# Editing an antibody Fv against a protein-tyrosine-phosphatase

The site on this protein-tyrosine-phosphatase from *Edaphobacter modestus* is largely helical, with acidic and basic side chains interleaved around a few hydrophobic ones. A binder has to cover the nonpolar surface without burying charges that lack partners.

Target sequence: MLFVCEHGNVKSLMAASYFNQLAQELRLPFRAVSRGIAPDSTTVPPAIIQGLRADGFDVSSFHPSAVTSSDVSASQRVITIGTVLPVDAQLASAQPKIEQWNDVPPASVGYGATRDSLKRHIKELVEQLDKR

Starting Fv: VH: DVQLQESGPSLVKPSQTLSLTCSVTGDSVSSIGGSWIRKFPGNRLEYMGYVNRNGYTLYNPSLKSRISITRDTSKNQYYLDLNSVTTEDTATYYCANLFLSYWGQGTLVTVSA VL: DIVLTQSPATLSVTPGNSVSLSCRASQSVGGELHWYQQKSHESPRLLIKYAEILASGIPSRFRGRGRGTRFRLSINSVETEDFGMYFCQQSQELLSTFGGGTKLEIK

Computed backbone of the complex, before any changes:
């Protein structure tokens, strides 16, 4: 699973963290990673570190990476959060395995609102992955 | 979409095992994970537990070791076994999908001597 | 366990009037609160998912609001088919819990 947002250190990191937690709780064989279109920082914002820590995650050592065509081709599903993949990265995936989540509020409005939106999308995604 | 239906006995004697089957049908041929919920005569709902598509289970601690939820992927079925029942286990039993968006019709099970 | 407390236990209303039902959680459930309707001899029917999202096929007279520990279900202009039991359910934990229910009955 590949989650991609603009910078790779907020919404996509939150999504990957909560997805991996749910997959682990349900003992499902899926794991997710976080990437950015254009990372503009080497670290995770303090508010995001604090919010994820309250839910049992330690992301203080996470460093965002730009999404690559290799990331896309190696992933079963690609989820973009408030962004679109570069054209060459889109060609690396078999459409329609790219899904867009364009209704997730920015974390600057509030960590909780962003988390709640992402967790809802993640539960819907996990139910889809449970079907054949 | 997905349809769920409970089946099993409507009457069980105290100290016996209550055994129910949930049959899953719909457009998808995949076996899905599922939940068991019961409604007591006083309209109280209790989440009993679930089994996921990989066979992992999580049970309500109030049911402890009395409950077993299993599945048969080849039949698109999952099962509830509740051991050592008492009259307090009299309830309408529902199966539902993992996140409770689809429910079966329910089956009333009476525990009586 | 997360305890959900619904109030009132019973709500009597004349069709055409509006009502509001309450659900309070013992700890934050974020937006992970759902509302179900159950009529006599039927299974529960999902009305509102994730506190505020109308489930498929549900009339727009139903509205959910809330986040954290305090949630409300509103029914604008109650119709005769709306009478029955209403339950809230939290999914913050995989072992879900339900509220005790509110009975909506004709006045």
């Amino acid at each position: 699973m590949l989650f991609v947002c603009e910078h790779g250190n907020v919404k996509s990191l939150m999504a990957a963290s909560y997805f991996n937690q749910l997959a682990q709780e349900l003992r499902l064989p899926f794991r997710a990673v976080s990437r950015g279109i254009a990372p503009d920082s080497t670290t995770v914002p303090p508010a995001i570190i604090q919010g994820l820590r309250a839910d049992g995650f330690d992301v203080s050592s996470f460093h965002p990476s730009a999404v690559t065509s290799s990331d896309v081709s190696a992933s079963q599903r690609v989820i973009t959060i408030g962004t679109v993949l570069p054209v060459d990265a889109q060609l690396a995936s078999a459409q329609p395995k790219i899904e867009q989540w364009n209704d997730v509020p920015p974390a600057s409005v509030g960590y909780g609102a962003t988390r709640d939106s992402l967790k809802r999308h993640i539960k819907e995604l996990v139910e889809q992955l449970d079907k054949r | 979409d997905v349809q769920l239906q409970e089946s099993g006995p409507s009457l069980v004697k105290p100290s016996q095992t209550l055994s129910l089957t949930c049959s899953v049908t719909g457009d998808s041929v995949s076996s899905i994970g599922g939940s068991w919920i019961r409604k007591f005569p006083g309209n109280r709902l209790e989440y009993m537990g679930y089994v996921n598509r990989n066979g992992y289970t999580l049970y309500n601690p109030s049911l402890k070791s009395r409950i077993s939820i299993t599945r048969d992927t080849s039949k698109n079925q999952y099962y509830l076994d509740l051991n050592s029942v008492t009259t307090e286990d009299t309830a309408t039993y529902y199966c539902a999908n993992l996140f409770l968006s689809y429910w079966g019709q329910g089956t009333l099970v009476t525990v009586s001597a | 366990d997360i305890v959900l407390t619904q109030s009132p236990a019973t709500l009597s209303v004349t069709p055409g009037n509006s009502v509001s039902l309450s659900c309070r959680a013992s700890q934050s459930v974020g937006g992970e609160l759902h509302w179900y309707q159950q009529k006599s001899h039927e299974s529960p029917r999902l009305l509102i998912k994730y506190a505020e999202i109308l489930a498929s096929g549900i009339p727009s007279r139903f509205r959910g609001r809330g986040r954290g520990t305090r949630f409300r279900l509103s029914i604008n202009s109650v119709e005769t088919e709306d009478f029955g039991m209403y339950f809230c359910q939290q999914s913050q934990e995989l072992l879900s819990t339900f509220g005790g229910g509110t009975k909506l009955e004709i006045k």

All structures and changes in binding are computed predictions, unconfirmed by measurement. Numbering is sequential along each chain; binder residues carry VH or VL, and unprefixed residues are the target's.

## Design 1: VH N54G and VL E32Q

In the starting Fv, VH N54 in CDR-H2 hydrogen-bonds to the R27 backbone, and VL E32 in CDR-L1 forms a salt bridge with K123. The edited pair scores above the start and becomes the working design. VH G54 has no stable contact, while VL Q32 hydrogen-bonds to K123. Glycine may ease the loop's turn, and a neutral amide may suffice for the lysine, but neither effect is isolated.

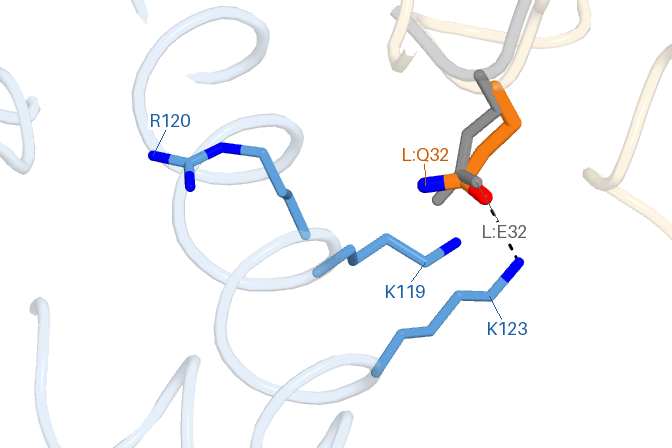
VL E32Q near K119, R120 and K123, with the old side chain gray, the new one orange and target residues blue. Dashes in these pictures mark polar contacts in a single prediction; some don't hold up in repeat predictions, and the text doesn't count them.

## Design 2: VH I32R and VH S101R

VH I32 in CDR-H1 rests against V126, E127 and D130, and its backbone hydrogen-bonds to D130. VH S101 in CDR-H3 has no lasting contact. With arginine at both, the design scores far below the working design and is dropped. No reliable pose emerges, so lost isoleucine packing is only a possible cause.

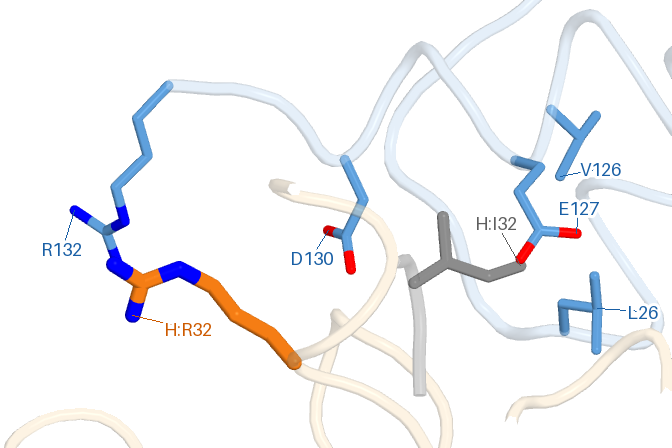
VH I32R overlaid on the earlier pose, near V126, E127 and D130.

## Design 3: VH I32R and VH L58G

The same isoleucine replacement accompanies glycine at VH L58, a CDR-H2 residue without a regular target partner. This pair is predicted to weaken binding greatly and is not kept. The modelled complex is too uncertain to show why.

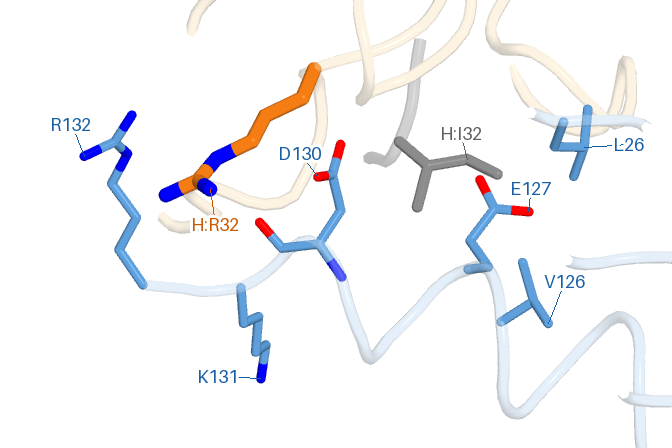
VH I32R on the earlier pose, beside V126, D130 and K131.

## Design 4: VH I32R and VH N52S

VH I32R now joins an edit at VH N52 in CDR-H2, which hydrogen-bonds to the L26 backbone. The design comes out far behind in the prediction and is set aside. VH S52 keeps that bond and adds packing against L26, while VH R32 lies against K131. Losing the isoleucine's contacts may outweigh the gains in this combination.

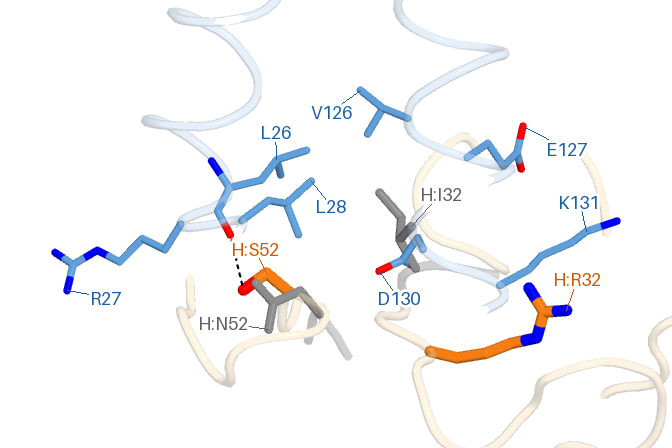
VH I32R and VH N52S with L26, V126, D130 and K131.

## Design 5: VH I32R and VH Y56A

Alongside VH I32R, alanine replaces VH Y56, a CDR-H2 tyrosine that leans on R27. The result scores far below the working design, which stays. Without a dependable pose, the contacts offer no explanation.

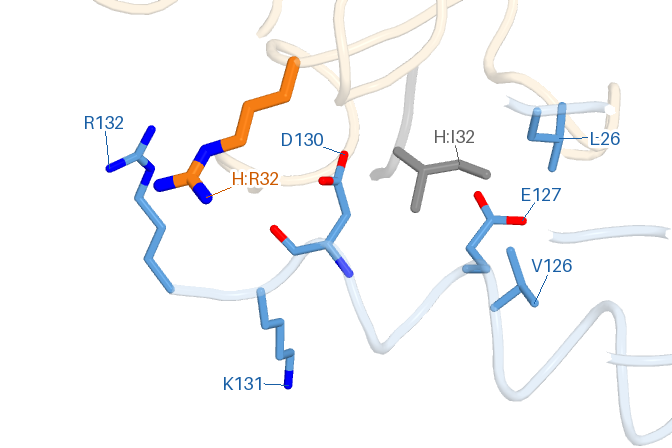
VH I32R superimposed on the earlier pose, near E127, D130 and K131.

## Design 6: VH I32R and VL Q92E

Here VH I32R is paired with glutamate at VL Q92, which grazes K119 from CDR-L3. The combination is predicted to strengthen binding, and both edits carry forward. VL E92 forms salt bridges with R115 and K119 despite nearby D55, while VH R32 only brushes D130 and K131. Since the other VH I32R pairings fare poorly, the new bridges plausibly supply the gain, although VL Q92E is never tested alone.

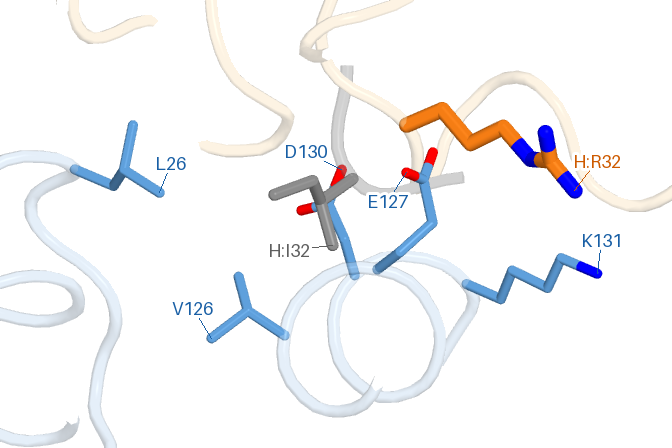
VH I32R with V126, E127, D130 and K131.

## Design 7: VH N52S and VH Y56A

Both edits shrink CDR-H2 side chains: VH N52 bonds to the L26 backbone, and VH Y56 now contacts L26 and R27. The pair comes out ahead in the prediction and becomes the working design. Serine preserves the bond and packs against L26, and alanine still touches both of the tyrosine's partners. Smaller residues may let the loop settle closer. Their earlier poor showings may therefore reflect VH I32R in a background lacking VL E92.

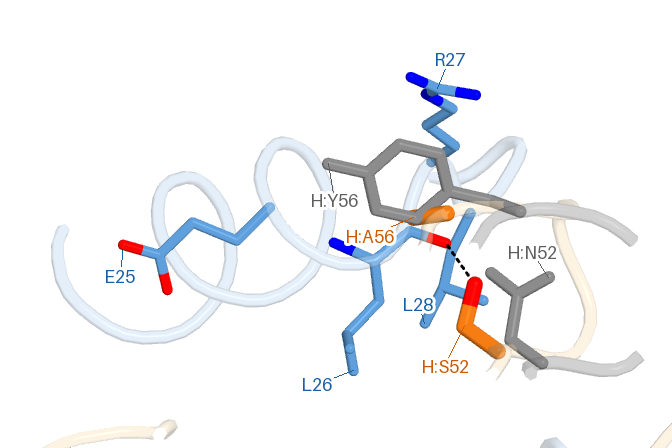
VH N52S and VH Y56A beside E25, L26, R27 and L28.

## Design 8: VH S31N and VL G30Y

VH S31 in CDR-H1 skims D130 and K131, and VL G30 in CDR-L1 skims R115 and D116. The edited design scores about level and is not adopted. VH N31 has no persistent contact. VL Y30 lies against G112 and R115, but framework residue VL R67 loses its bonds to G112 and D116, suggesting an even trade.

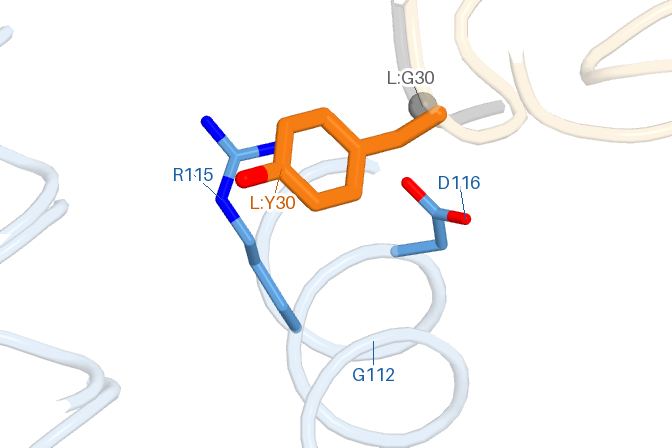
VL G30Y with G112, R115 and D116.

## Design 9: VL E92W and VL L94Y

Aromatic residues replace VL E92, the partner of R115 and K119, and VL L94, which rests on E25. These CDR-L3 edits are predicted to weaken binding sharply and are discarded. No trustworthy pose results. Tryptophan cannot form the salt bridges, and either ring might crowd the interface.

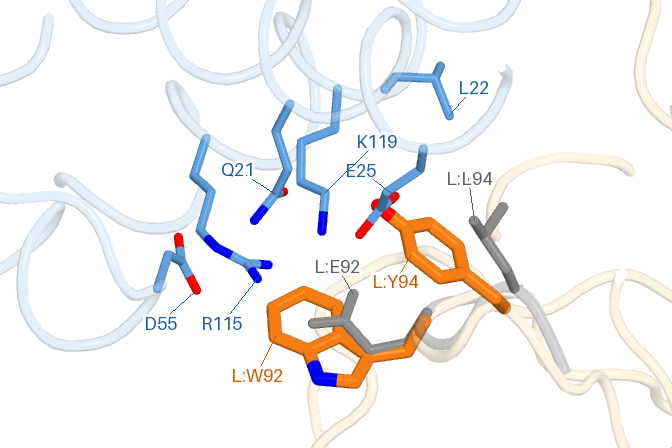
VL E92W and VL L94Y overlaid on the earlier pose, near E25, R115 and K119.

## Design 10: VH S101R and VL E52S

VH S101 now hydrogen-bonds to E127, while VL E52 in CDR-L2 has no consistent partner. Predicted binding is essentially unchanged by the edits, so the working design stands. VH R101 forms a salt bridge with E127, perhaps worth little more than the bond it replaces, and VL S52 remains unengaged.

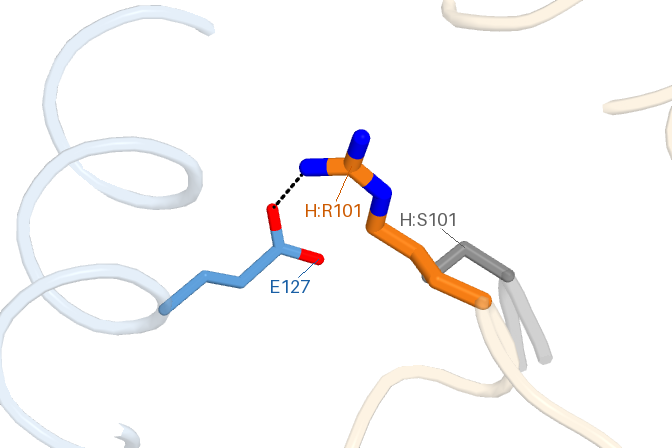
VH S101R beside E127.

## Design 11: VH S31N and VL S96T

These edits alter VH S31, at the fringe of D130 and K131, and VL S96, an unengaged CDR-L3 residue. The design comes out even in the prediction and is not retained. Neither new side chain holds a target contact, which probably explains the tie.

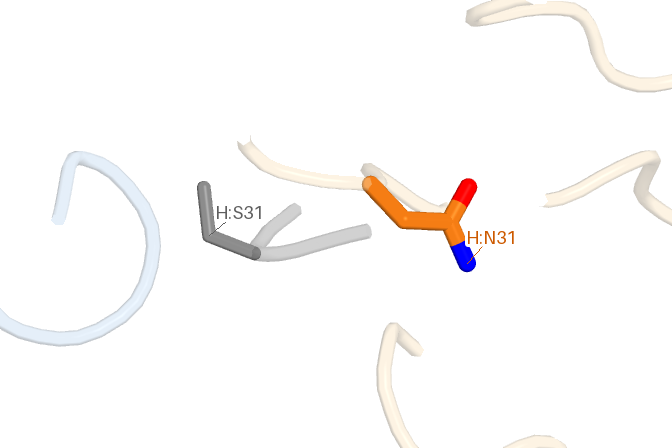
VH S31N, with the old binder laid onto the new pose and no target residue close enough to draw.

## Design 12: VH S31N and VH S101R

This pairing replaces the serine near D130 and K131 and the serine bonded to E127. It scores on a par with the working design, which remains. VH N31 again lacks a partner. VH R101 bridges to E127 while VH N97 loses its bond there, so the glutamate may simply exchange partners.

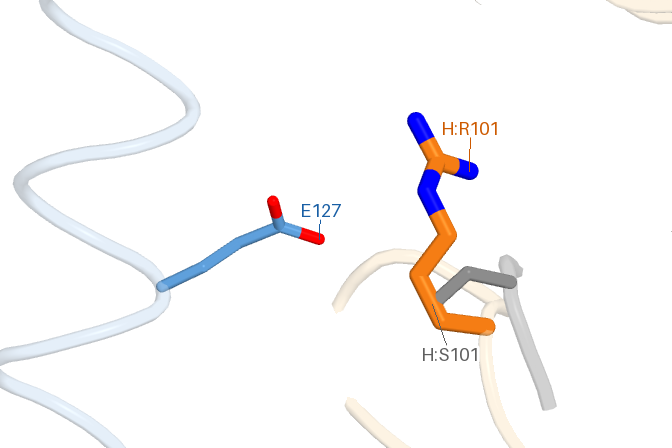
VH S101R with target residue E127.

## Design 13: VH S31A and VL S91N

Alanine replaces the peripheral VH S31, and asparagine replaces VL S91 in CDR-L3, which bonds to K123 through backbone and side chain. The prediction hardly moves, and neither edit is kept. VH A31 grazes D130, while VL N91 retains the bonds and adds packing against K123. Either small polar residue seems to suit this lysine.

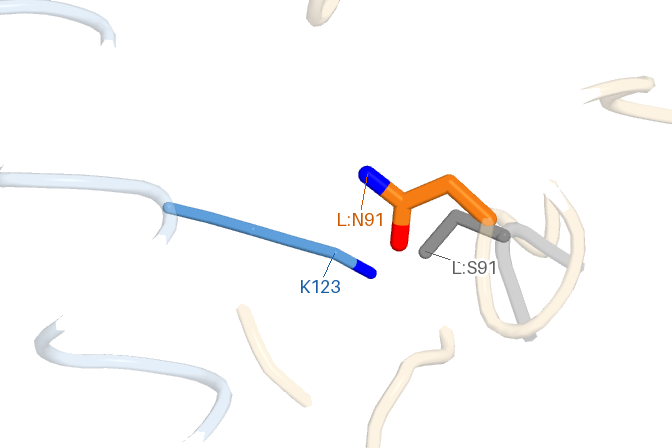
VL S91N beside K123.

## Design 14: VH Y102D and VL G30Q

VH Y102 in CDR-H3 lightly touches K131, as VL G30 does R115 and D116. With both replaced, the design scores about the same and is left aside. VH D102 finds no steady partner, and VL Q30 rests against R115. Both positions appear too peripheral to matter much.

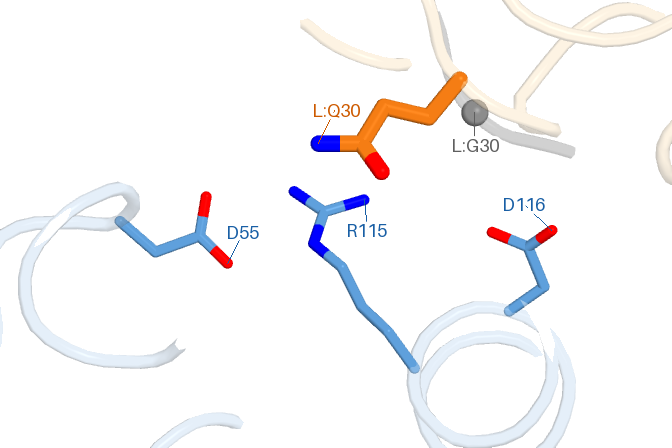
VL G30Q near D55, R115 and D116.

## Design 15: VH G55D and VH A56K

Charges enter CDR-H2 at VH G55, whose backbone bonds to R27, and VH A56, which contacts L26 and R27. Predicted binding holds roughly level, and the working design is unchanged. Those contacts all persist. VH K56 brings positive charge near R27, which the neighbouring aspartate may offset.

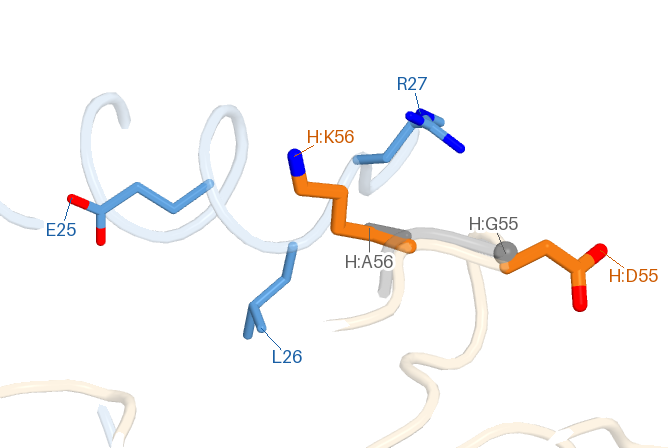
VH G55D and VH A56K with E25, L26 and R27.

## What the predictions favor

Design 7 is the best overall and scores far above the start. It carries VH I32R, VH N52S, VH N54G, VH Y56A, VL E32Q and VL Q92E.

Final Fv: VH: DVQLQESGPSLVKPSQTLSLTCSVTGDSVSSRGGSWIRKFPGNRLEYMGYVSRGGATLYNPSLKSRISITRDTSKNQYYLDLNSVTTEDTATYYCANLFLSYWGQGTLVTVSA VL: DIVLTQSPATLSVTPGNSVSLSCRASQSVGGQLHWYQQKSHESPRLLIKYAEILASGIPSRFRGRGRGTRFRLSINSVETEDFGMYFCQQSEELLSTFGGGTKLEIK

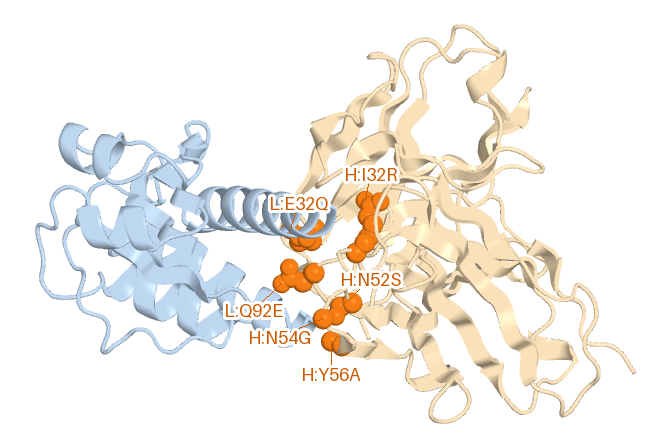
The final complex, with the target pale blue, the binder pale orange and side chains that differ from the start as orange spheres.

The confidently modelled interface places hydrophobic side chains on nonpolar surface: VH Y50 and VH L98 on L26, VH F99 on V126 and the stems of K123 and E127, and VL Y50 and VL I53 along R120. Around them, VL K49 pairs with E124, VL R67 pairs with D116, and VH R53 bonds to the L129 backbone. None of these positions is varied.

Among the edited positions, the predictions favor an acid at VL 92 facing R115 and K119, neutral hydrogen-bonding residues at VL 32 and VL 91 for K123, and a donor at VH 101 for E127. They also favor a compact CDR-H2 against L26 and R27, although lysine at VH 56 is tolerated beside an aspartate. They disfavor paired aromatics at VL 92 and VL 94, and arginine at VH 32 without the VL 92 glutamate. Edits at the rim, including VH 31, VH 102 and VL 30, bring no predicted gain.